Holo-[acyl-carrier-protein] synthase is the enzyme that attaches a phosphopantetheine arm to acyl carrier protein. The target here was a version from an unclassified gammaproteobacterium, and the design was a 67-residue helical minibinder.

Target sequence: MVIKGVGIDLVENKRIKRLYDTYGLKFASKILGTAELNEFNKSNDKIGYLSKRFASKEALSKAIGIGLYREGLSPKLIEITHNDNGKPYFKENAILKNVMKKYLVNSFSLSISDTSDYSTAVVISE

Starting binder sequence: SEELERLVKAVSADDPGQLFENTMIALIFFDDNKGKDAAAVDELIAALSASLLERLRDVAEVFKKEQ

Co-folded model of the target and the binder:
């Protein structure tokens, strides 16, 4: 196994809160895909949900070495889900698979952590 | 308007730490005002920092490929 890249992102939750308080679902829909929006609408911690997803998707772009929206990597097209053990992972749709092939990435590992004030994510590309 | 003036100030700042946030604000504004207030859209476009303009061009390319 060869690590191709590491991306980390740290997000201040109150920045996300200000945007969500101002723009609501218009803002959330720029970050979240359809399945994620369904979960978000049911969530008891909407700001935490948004902050962690934003941080995770930024960390993914850093782990590949390209910016979001480059190569089709819009945030809403990159969905995060969980396995049976609750571990988060990126759903490998056609867009993400194309980028993985181009940049010779075989897999991603995602870890998310937060406090009341901050959300962070790390992504390892292999 | 006062909303437009606040947005112009926000998007004209070349702050890399706010690039994603400012991208979202601009996209929402364009969605809300395209086909309604061409002068306001043109004013915001004219105020975009170089980094934000480059990001919005990348966004536009994604949407062109989806058509």
């Amino acid at each position: 196994m060869v690590i191709k890249g590491v991306g980390i992102d740290l997000v201040e939750n109150k920045r996300i809160k200000r945007l969500y308080d101002t723009y609501g679902l218009k803002f959330a829909s720029k970050i979240l895909g359809t399945a994620e929006l369904n979960e978000f609408n049911k969530s008891n911690d909407k700001i935490g949900y948004l902050s962690k997803r934003f941080a995770s998707k930024e960390a993914l772009s850093k782990a590949i070495g390209i910016g979001l929206y480059r190569e089709g990597l819009s945030p809403k097209l990159i969905e995060i889900t969980h396995n049976d053990n609750g571990k988060p992972y990126f759903k490998e749709n056609a867009i993400l698979k194309n980028v993985m092939k181009k940049y010779l990435v075989n897999s991603f590992s995602l870890s998310i952590s937060d406090t009341s004030d901050y959300s962070t994510a790390v992504v390892i590309s292999e | 308007s006062e909303e437009l003036e606040r947005l112009v100030k926000a998007v004209s700042a070349d702050d890399p730490g706010q690039l994603f946030e400012n991208t979202m604000i601009a996209l929402i504004f364009f969605d809300d005002n395209k086909g309604k207030d061409a002068a306001a859209v043109d004013e915001l476009i004219a105020a975009l920092s170089a980094s934000l303009l480059e990001r919005l061009r990348d966004v536009a390319e994604v949407f062109k490929k989806e058509q």

The site on the target combined a helical surface with a neighboring loop. The helices offered oily and aromatic side chains, including L19, Y23, F27 and F54, bordered by the positive charges of R15, K26 and K30. The loop displayed Y69 and R70. In the starting design, the binder's helix 2 lay against the helical surface and its helix 4 faced the loop.

All structures and binding verdicts here came from prediction, not experiment. At each step, a script mutated the binder and compared the result with the baseline, the best design up to that point.

## Step 1: I28A+E66L

The pair I28A+E66L was computed to be unfavorable. I28, on the binder's helix 2, had nestled against the target's Y23, K26 and F27, while E66 on helix 4 only grazed the target's L77. The variant could not be placed on the target with confidence, so its new contacts were unknown.

Alanine keeps just a methyl group where isoleucine has a branched hydrocarbon, and it probably left a gap beside the aromatic rings. That seemed the likelier problem, although the two mutations were not separated. The starting design remained the baseline.

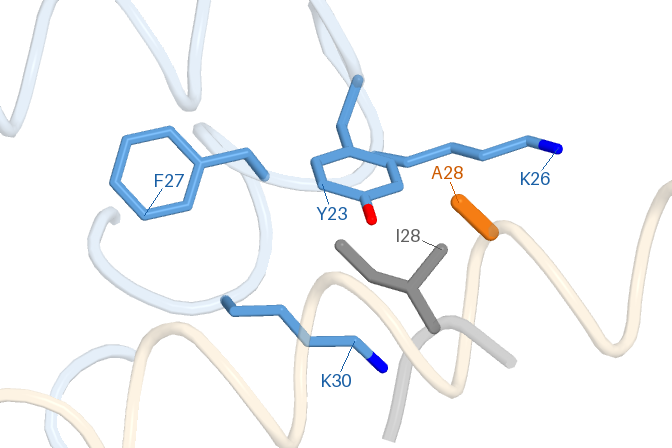
I28A is overlaid on the baseline pose, with the old side chain in gray, the new one in orange and the target's Y23, K26, F27 and K30 in blue. These views use one predicted model apiece and draw its polar contacts as dashes; only those that persist from model to model count as bonds in the text.

## Step 2: R55M+D58W

With R55M+D58W, predicted affinity decreased. Both positions were on helix 4, facing the target's loop. R55 had rested against the target's Y69, and D58 had touched Y69 and R70, forming a salt bridge with the latter.

Two charged residues became hydrophobic, and one became much larger. Tryptophan may have crowded the loop, or methionine may have been a poor substitute for arginine against the tyrosine ring. No reliable complex emerged to distinguish these possibilities, and neither mutation was kept.

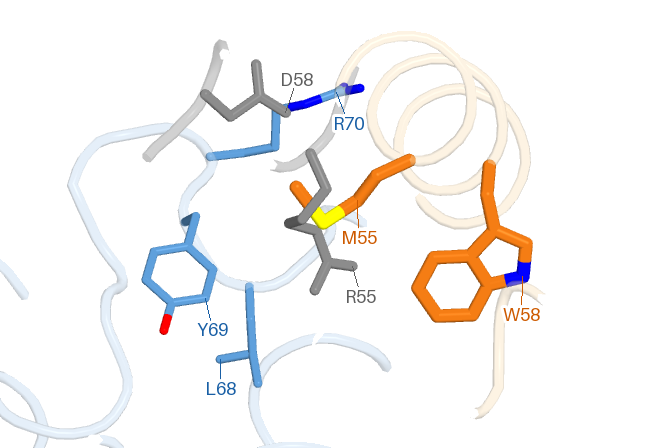
R55M and D58W are superimposed on the baseline pose beside the target's L68, Y69 and R70.

## Step 3: Q18M+M24K

Q18M+M24K was expected to reduce affinity. Q18, in the binder loop before helix 2, had only brushed the target's R15. M24 sat much more centrally, on helix 2, against the target's F27, K30 and Y69.

Lysine is about as long as methionine, but its charged tip needs water or an acidic partner. Here it would have met aromatic rings and another lysine. That mismatch could explain why the binding pose became uncertain, though Q18M may have contributed. The baseline was unchanged.

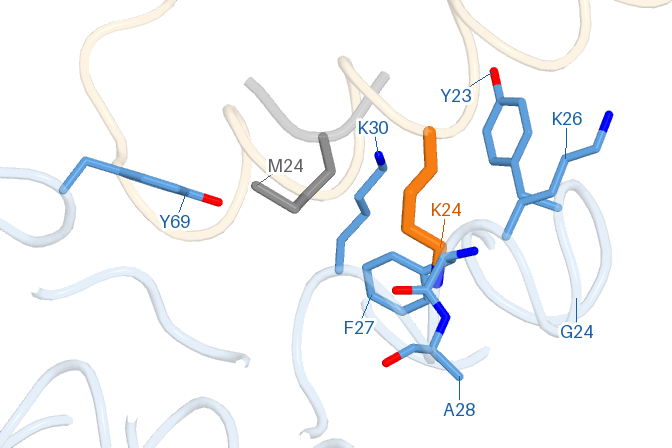
M24K is modelled on the baseline pose among target residues including Y23, K26, F27, K30 and Y69.

## Step 4: T23W+M24L

The neighboring mutations T23W+M24L were predicted to diminish binding. On helix 2, T23 had made only glancing contact with the target's Y69, while M24 lay among the target's F27, K30 and Y69.

Leucine preserved the oily character of position 24, but it is branched and less adaptable than methionine. Tryptophan added a large, rigid ring system right next door. Either could have spoiled the fit, and the prediction gave no dependable arrangement to inspect. Both were discarded.

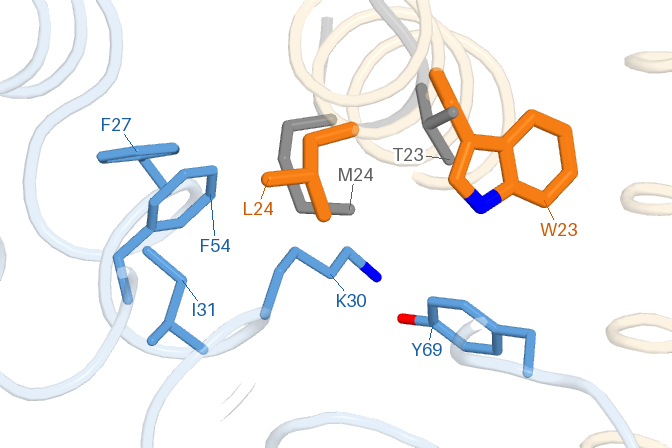
T23W and M24L appear with the target's F27, K30, I31, F54 and Y69.

## Step 5: D42N+D58A

Predicted affinity increased with D42N+D58A. Position 42, on helix 3, had no lasting contact with the target before or after. On helix 4, the small A58 gave up the aspartate's contact with the target's Y69 and its salt bridge with R70.

The interface also shifted elsewhere. The binder's F20 gained contacts with the target's I16, L19 and F27. Meanwhile, the binder's M24 lost touch with Y69, and its V62 with Y69 and G72. One reading is that the binder settled into a position that buried F20 better, outweighing the lost salt bridge. Exposed ion pairs often contribute little, because water already serves both charges well.

Neither mutation was tested alone, so the credit belonged to the pair. Both entered the new baseline.

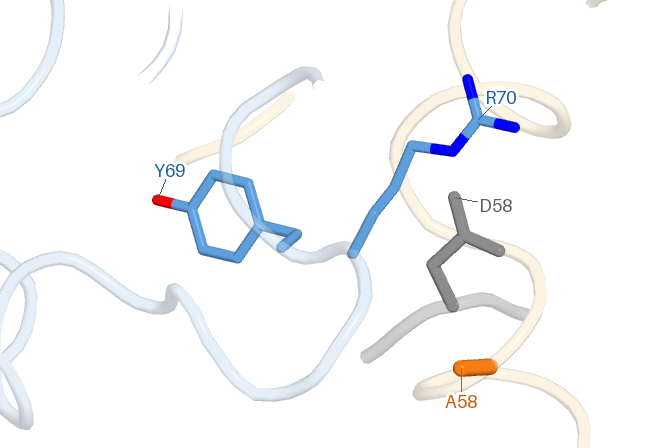
D58A is shown next to the target's Y69 and R70.

## Step 6: A10G+F63L

A10G+F63L was computed to be strongly unfavorable. Neither A10 on helix 1 nor F63 on helix 4 had consistently touched the target, yet the variant had no trustworthy binding pose.

Interface contacts did not explain this. Glycine tends to destabilize helices, and replacing phenylalanine with leucine can loosen internal packing, so the binder's own fold may have suffered. The pair was dropped.

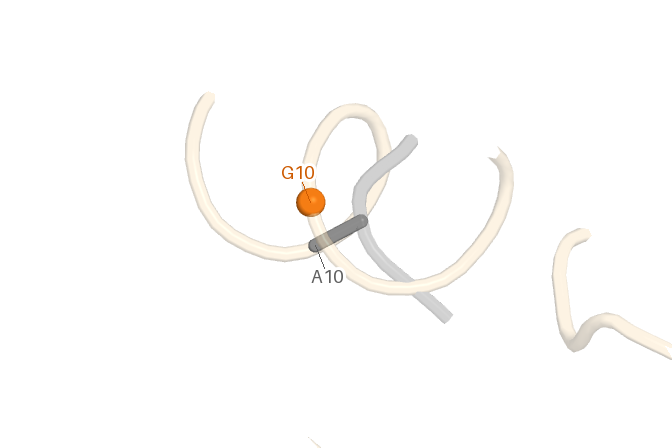
A10G is shown with no target residue near enough to draw.

## Step 7: K9A

On its own, K9A was predicted to be harmful. This helix 1 position stayed clear of the target as either lysine or alanine. The complex was still resolved, but the binder's L56 on helix 4 lost a contact it had with the target's Y69 in the baseline.

The effect was presumably indirect, and the contacts did not reveal how a change on helix 1 reached helix 4. K9 was retained.

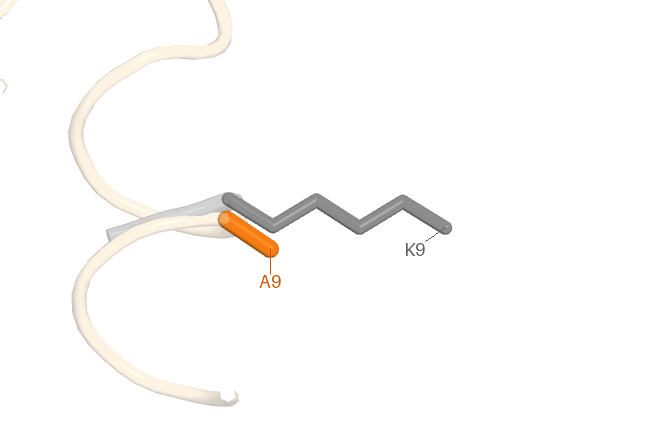
The view of K9A includes no target residues, as none lay close by.

## Step 8: S12N

Predicted affinity fell sharply with S12N. S12, also on helix 1, had no regular partner on the target, and with asparagine the binder could no longer be docked convincingly.

No direct interaction accounted for the loss. Asparagine is larger than serine and has different hydrogen-bonding preferences, which might have disturbed the local structure. The baseline kept its serine.

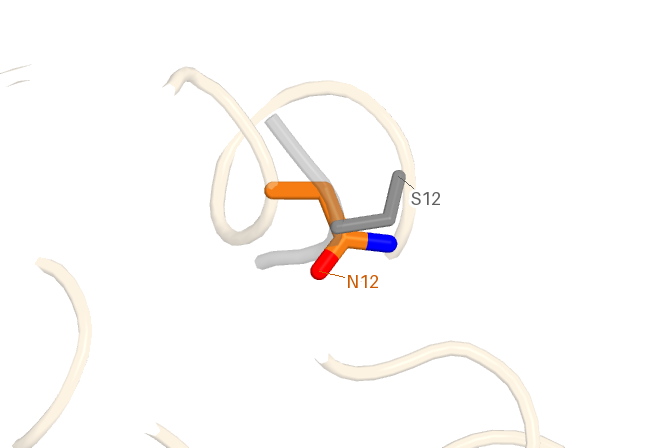
S12N is placed on the baseline pose, too far from the target for any of its residues to appear.

## Step 9: L56A

L56A was expected to reduce affinity greatly. L56 on helix 4 had leaned on the target's Y69, and the alanine variant yielded no well-defined complex.

Trimming leucine removes hydrophobic surface that could cover an aromatic ring. However, K9A had also lost this contact, with a milder result, so the leucine may additionally have supported helix 4 within the binder. It stayed in place.

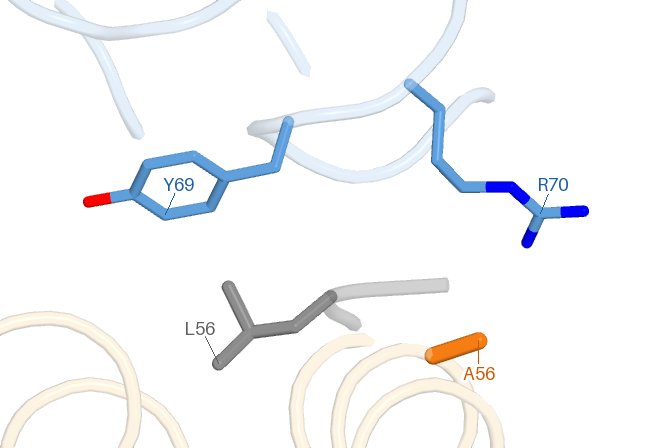
L56A is overlaid on the baseline pose near the target's Y69 and R70.

## Step 10: V11I+K65A

Together, V11I+K65A were predicted to be very harmful. V11 on helix 1 and K65 on helix 4 both lacked persistent target contacts, and the variant's placement was unreliable.

An extra carbon at position 11 might have strained the binder's packing, and removing the lysine changed its surface charge. The contacts offered no evidence for either explanation. Neither mutation was carried forward.

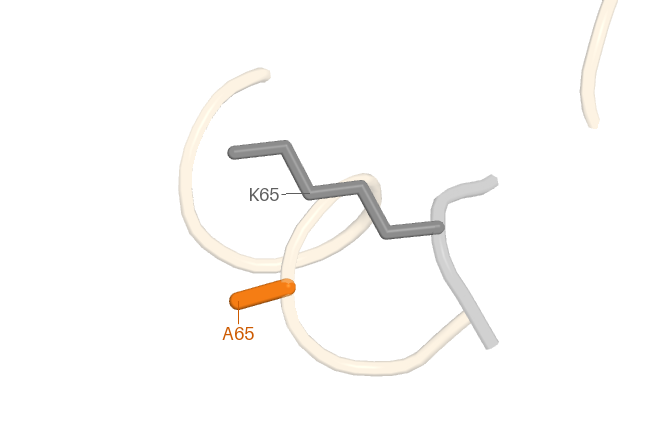
K65A is superimposed on the baseline pose, with no target residue within drawing range.

## Step 11: S12D+R55K

S12D+R55K was predicted to diminish binding severely. S12 lay away from the interface, but in this baseline R55 on helix 4 formed a salt bridge with the target's E58 as well as resting on Y69. The variant had no credible pose.

Lysine keeps the positive charge but lacks arginine's flat guanidinium group, which can both lie against a ring and hydrogen-bond to a carboxylate. Still, position 12 had already proved sensitive to asparagine, so S12D could have been enough to cause the drop. The baseline stood.

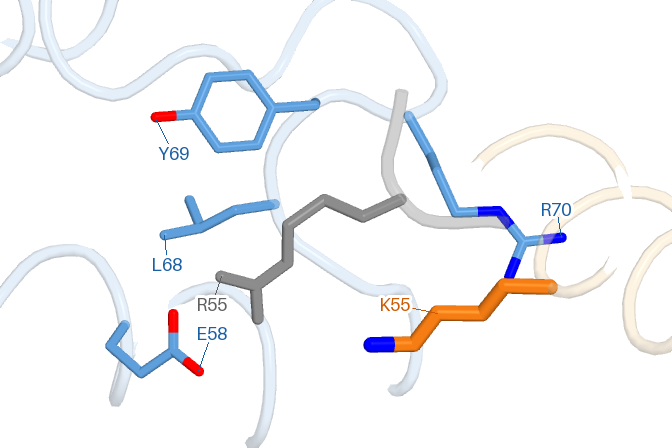
R55K is set on the baseline pose alongside the target's E58, L68, Y69 and R70.

## Step 12: D31N

The single mutation D31N brought a large decrease in predicted affinity. D31 on helix 2 had formed a salt bridge with the target's K30, and without it the binder's position became doubtful.

Asparagine has nearly the same size and shape as aspartate but no charge, which made this an informative comparison. It suggested that the negative charge itself mattered at this lysine-bordered edge of the site. D31 was kept.

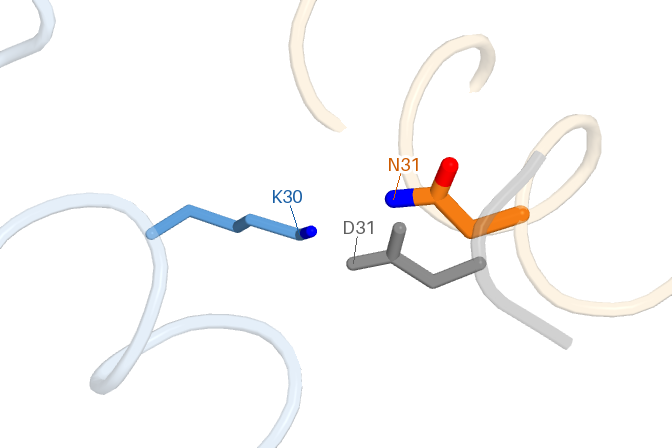
D31N is shown opposite the target's K30.

## Step 13: E21L

E21L was computed to be highly unfavorable. Near the start of helix 2, E21 had done two jobs, pairing with the target's R15 and lying against its L19. No convincing complex was found with leucine.

Leucine might have suited the neighboring hydrocarbon, but it offered nothing to the arginine's charge. Glutamate probably fit because it has both a short nonpolar stem and an acidic tip. The mutation was not adopted.

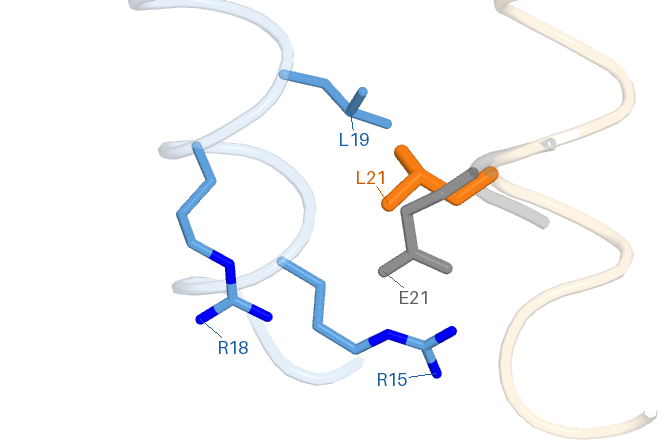
E21L is modelled on the baseline pose facing the target's R15, R18 and L19.

## Step 14: D31N+R55Q

Combining D31N+R55Q was expected to reduce affinity substantially. The mutations neutralized the binder's side of the D31 salt bridge to the target's K30 and of the R55 salt bridge to the target's E58. They also replaced the arginine that lay on Y69.

The binding mode was again uncertain. Because D31N alone had produced a large predicted loss, this step said little about glutamine at position 55, except that it did not rescue the design. Both were set aside.

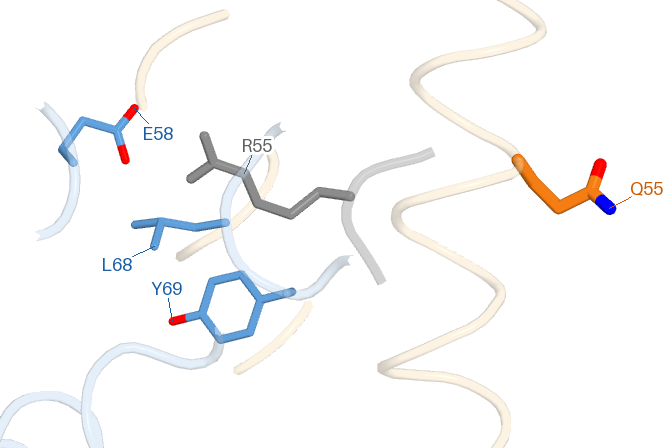
R55Q is overlaid on the baseline pose with the target's E58, L68 and Y69.

## Step 15: I25L+D32N

Predicted affinity dropped steeply for I25L+D32N. Along helix 2, I25 had contacted the target's Y23, and D32 had formed a salt bridge with the target's K26. The variant could not be positioned reliably.

I25L only moved a branch point, whereas D32N removed a charge. By analogy with D31N, the lost ion pair was the stronger suspect, though a shape mismatch at position 25 could not be excluded. The baseline did not change.

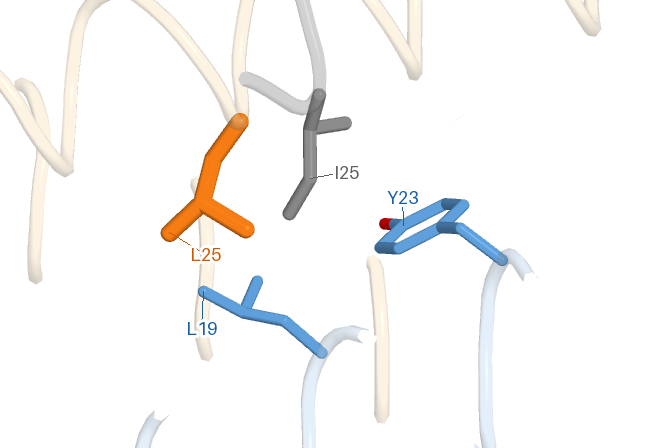
I25L is shown by the target's L19 and Y23.

## Step 16: D31W

D31W was predicted to be markedly harmful. It removed the helix 2 aspartate that paired with the target's K30, and no dependable pose remained.

Tryptophan can interact favorably with lysine through its ring face, but there was no sign that this compensated here. A small neutral residue and a large one had now both fared poorly, pointing to charge as the missing property. The aspartate stayed.

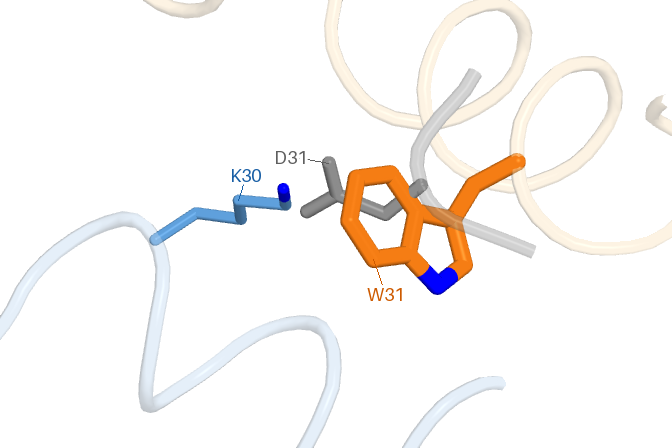
D31W appears beside the target's K30.

## Step 17: E54W

E54W was predicted to boost binding strongly. E54 on helix 4 had made only marginal contact with the target's R70 in the baseline. The tryptophan settled against both G67 and R70 in the target's loop.

Glycine has no side chain, so it leaves backbone exposed for a broad, flat ring to cover. Arginine can likewise lie along an aromatic face. These features probably made tryptophan a better partner than a loosely engaged glutamate.

Elsewhere, the binder's M24 reached the target's I31, its D31 packed against K30, and its A58 met Y69. The binder's L56 lost contact with Y69, so that contact was evidently dispensable in this arrangement. E54W joined D42N and D58A in the baseline.

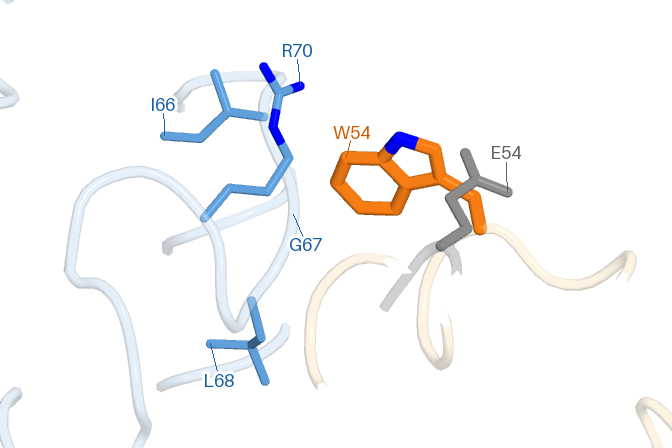
E54W is shown with the target's I66, G67, L68 and R70.

## Step 18: A39E+W54E

With A39E+W54E, predicted affinity decreased greatly. Position 39 on helix 3 had no stable target contact in either form. The restored E54 made a salt bridge with the target's R70 but gave up the ring's packing against G67 and R70.

The binder also lost the packing of M24 on the target's I31, D31 on K30 and V62 on Y69. A39E may have played a part, but the result largely mirrored the previous step, suggesting that this spot preferred aromatic coverage to an ion pair. W54 remained in the baseline.

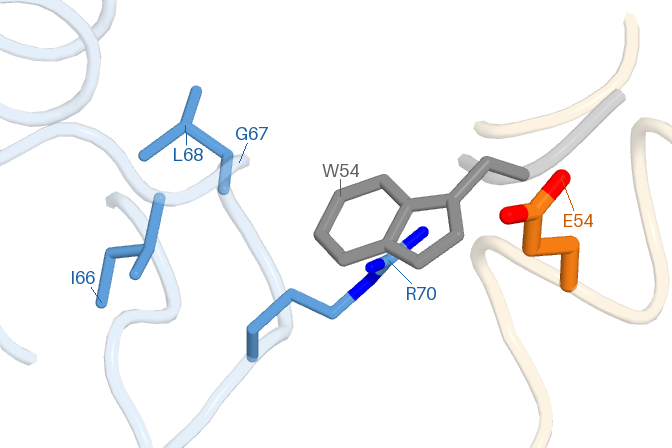
W54E is pictured against the target's I66, G67, L68 and R70.

## Step 19: I25V

I25V was predicted to be harmless, leaving affinity about the same. In this baseline, I25 on helix 2 touched the target's L19 and Y23. The shorter valine kept Y23 and lost L19.

Valine retains isoleucine's branching near the backbone, and apparently supplied enough hydrophobic surface. With no clear advantage, it was not carried forward.

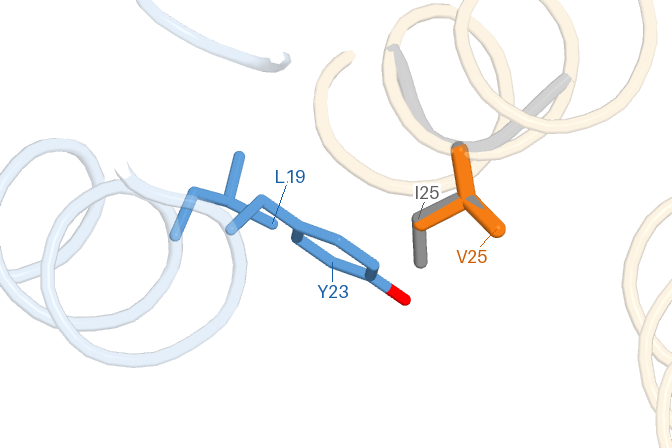
I25V is shown near the target's L19 and Y23.

## The final design

The best design came from step 17 and carried D42N+E54W+D58A. It had a confidently modelled interface and far better predicted binding than the start.

Final binder sequence: SEELERLVKAVSADDPGQLFENTMIALIFFDDNKGKDAAAVNELIAALSASLLWRLRAVAEVFKKEQ

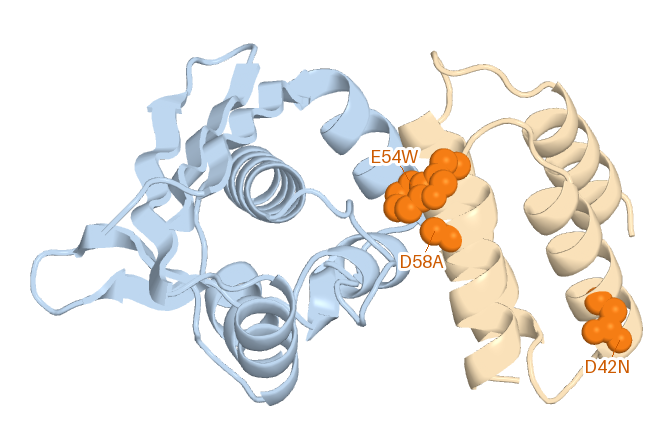
The complete final complex shows the target in pale blue, the binder in pale orange and the side chains changed from the start as orange spheres.

## What this target wanted

The predictions favored a hydrophobic face on the binder's helix 2. F20, M24, I25 and I28 together covered the target's I16, L19, Y23, F27, I31 and F54. Position 25 tolerated valine, while paired mutations that shrank I28 or replaced M24 were computed to be unfavorable.

Around that face, they favored acidic residues: the binder's E21 opposite the target's R15, D31 opposite K30, and D32 opposite K26. Single mutations supported the first two, while the case for D32 rested on a double mutation.

At the target's loop, the clearest predicted gain came from the binder's W54 lying on G67 and R70. The binder's R55, A58, V59 and V62 gathered around Y69, with R55 also pairing with the target's E58. Salt bridges to R70 appeared expendable.

The changes to avoid, by these predictions, were neutralizing helix 2's acidic residues, thinning its hydrophobic face, shortening L56 and giving up W54. Positions away from the interface also called for care, since replacing the binder's K9 or S12 lowered predicted affinity even though neither had a steady contact with the target.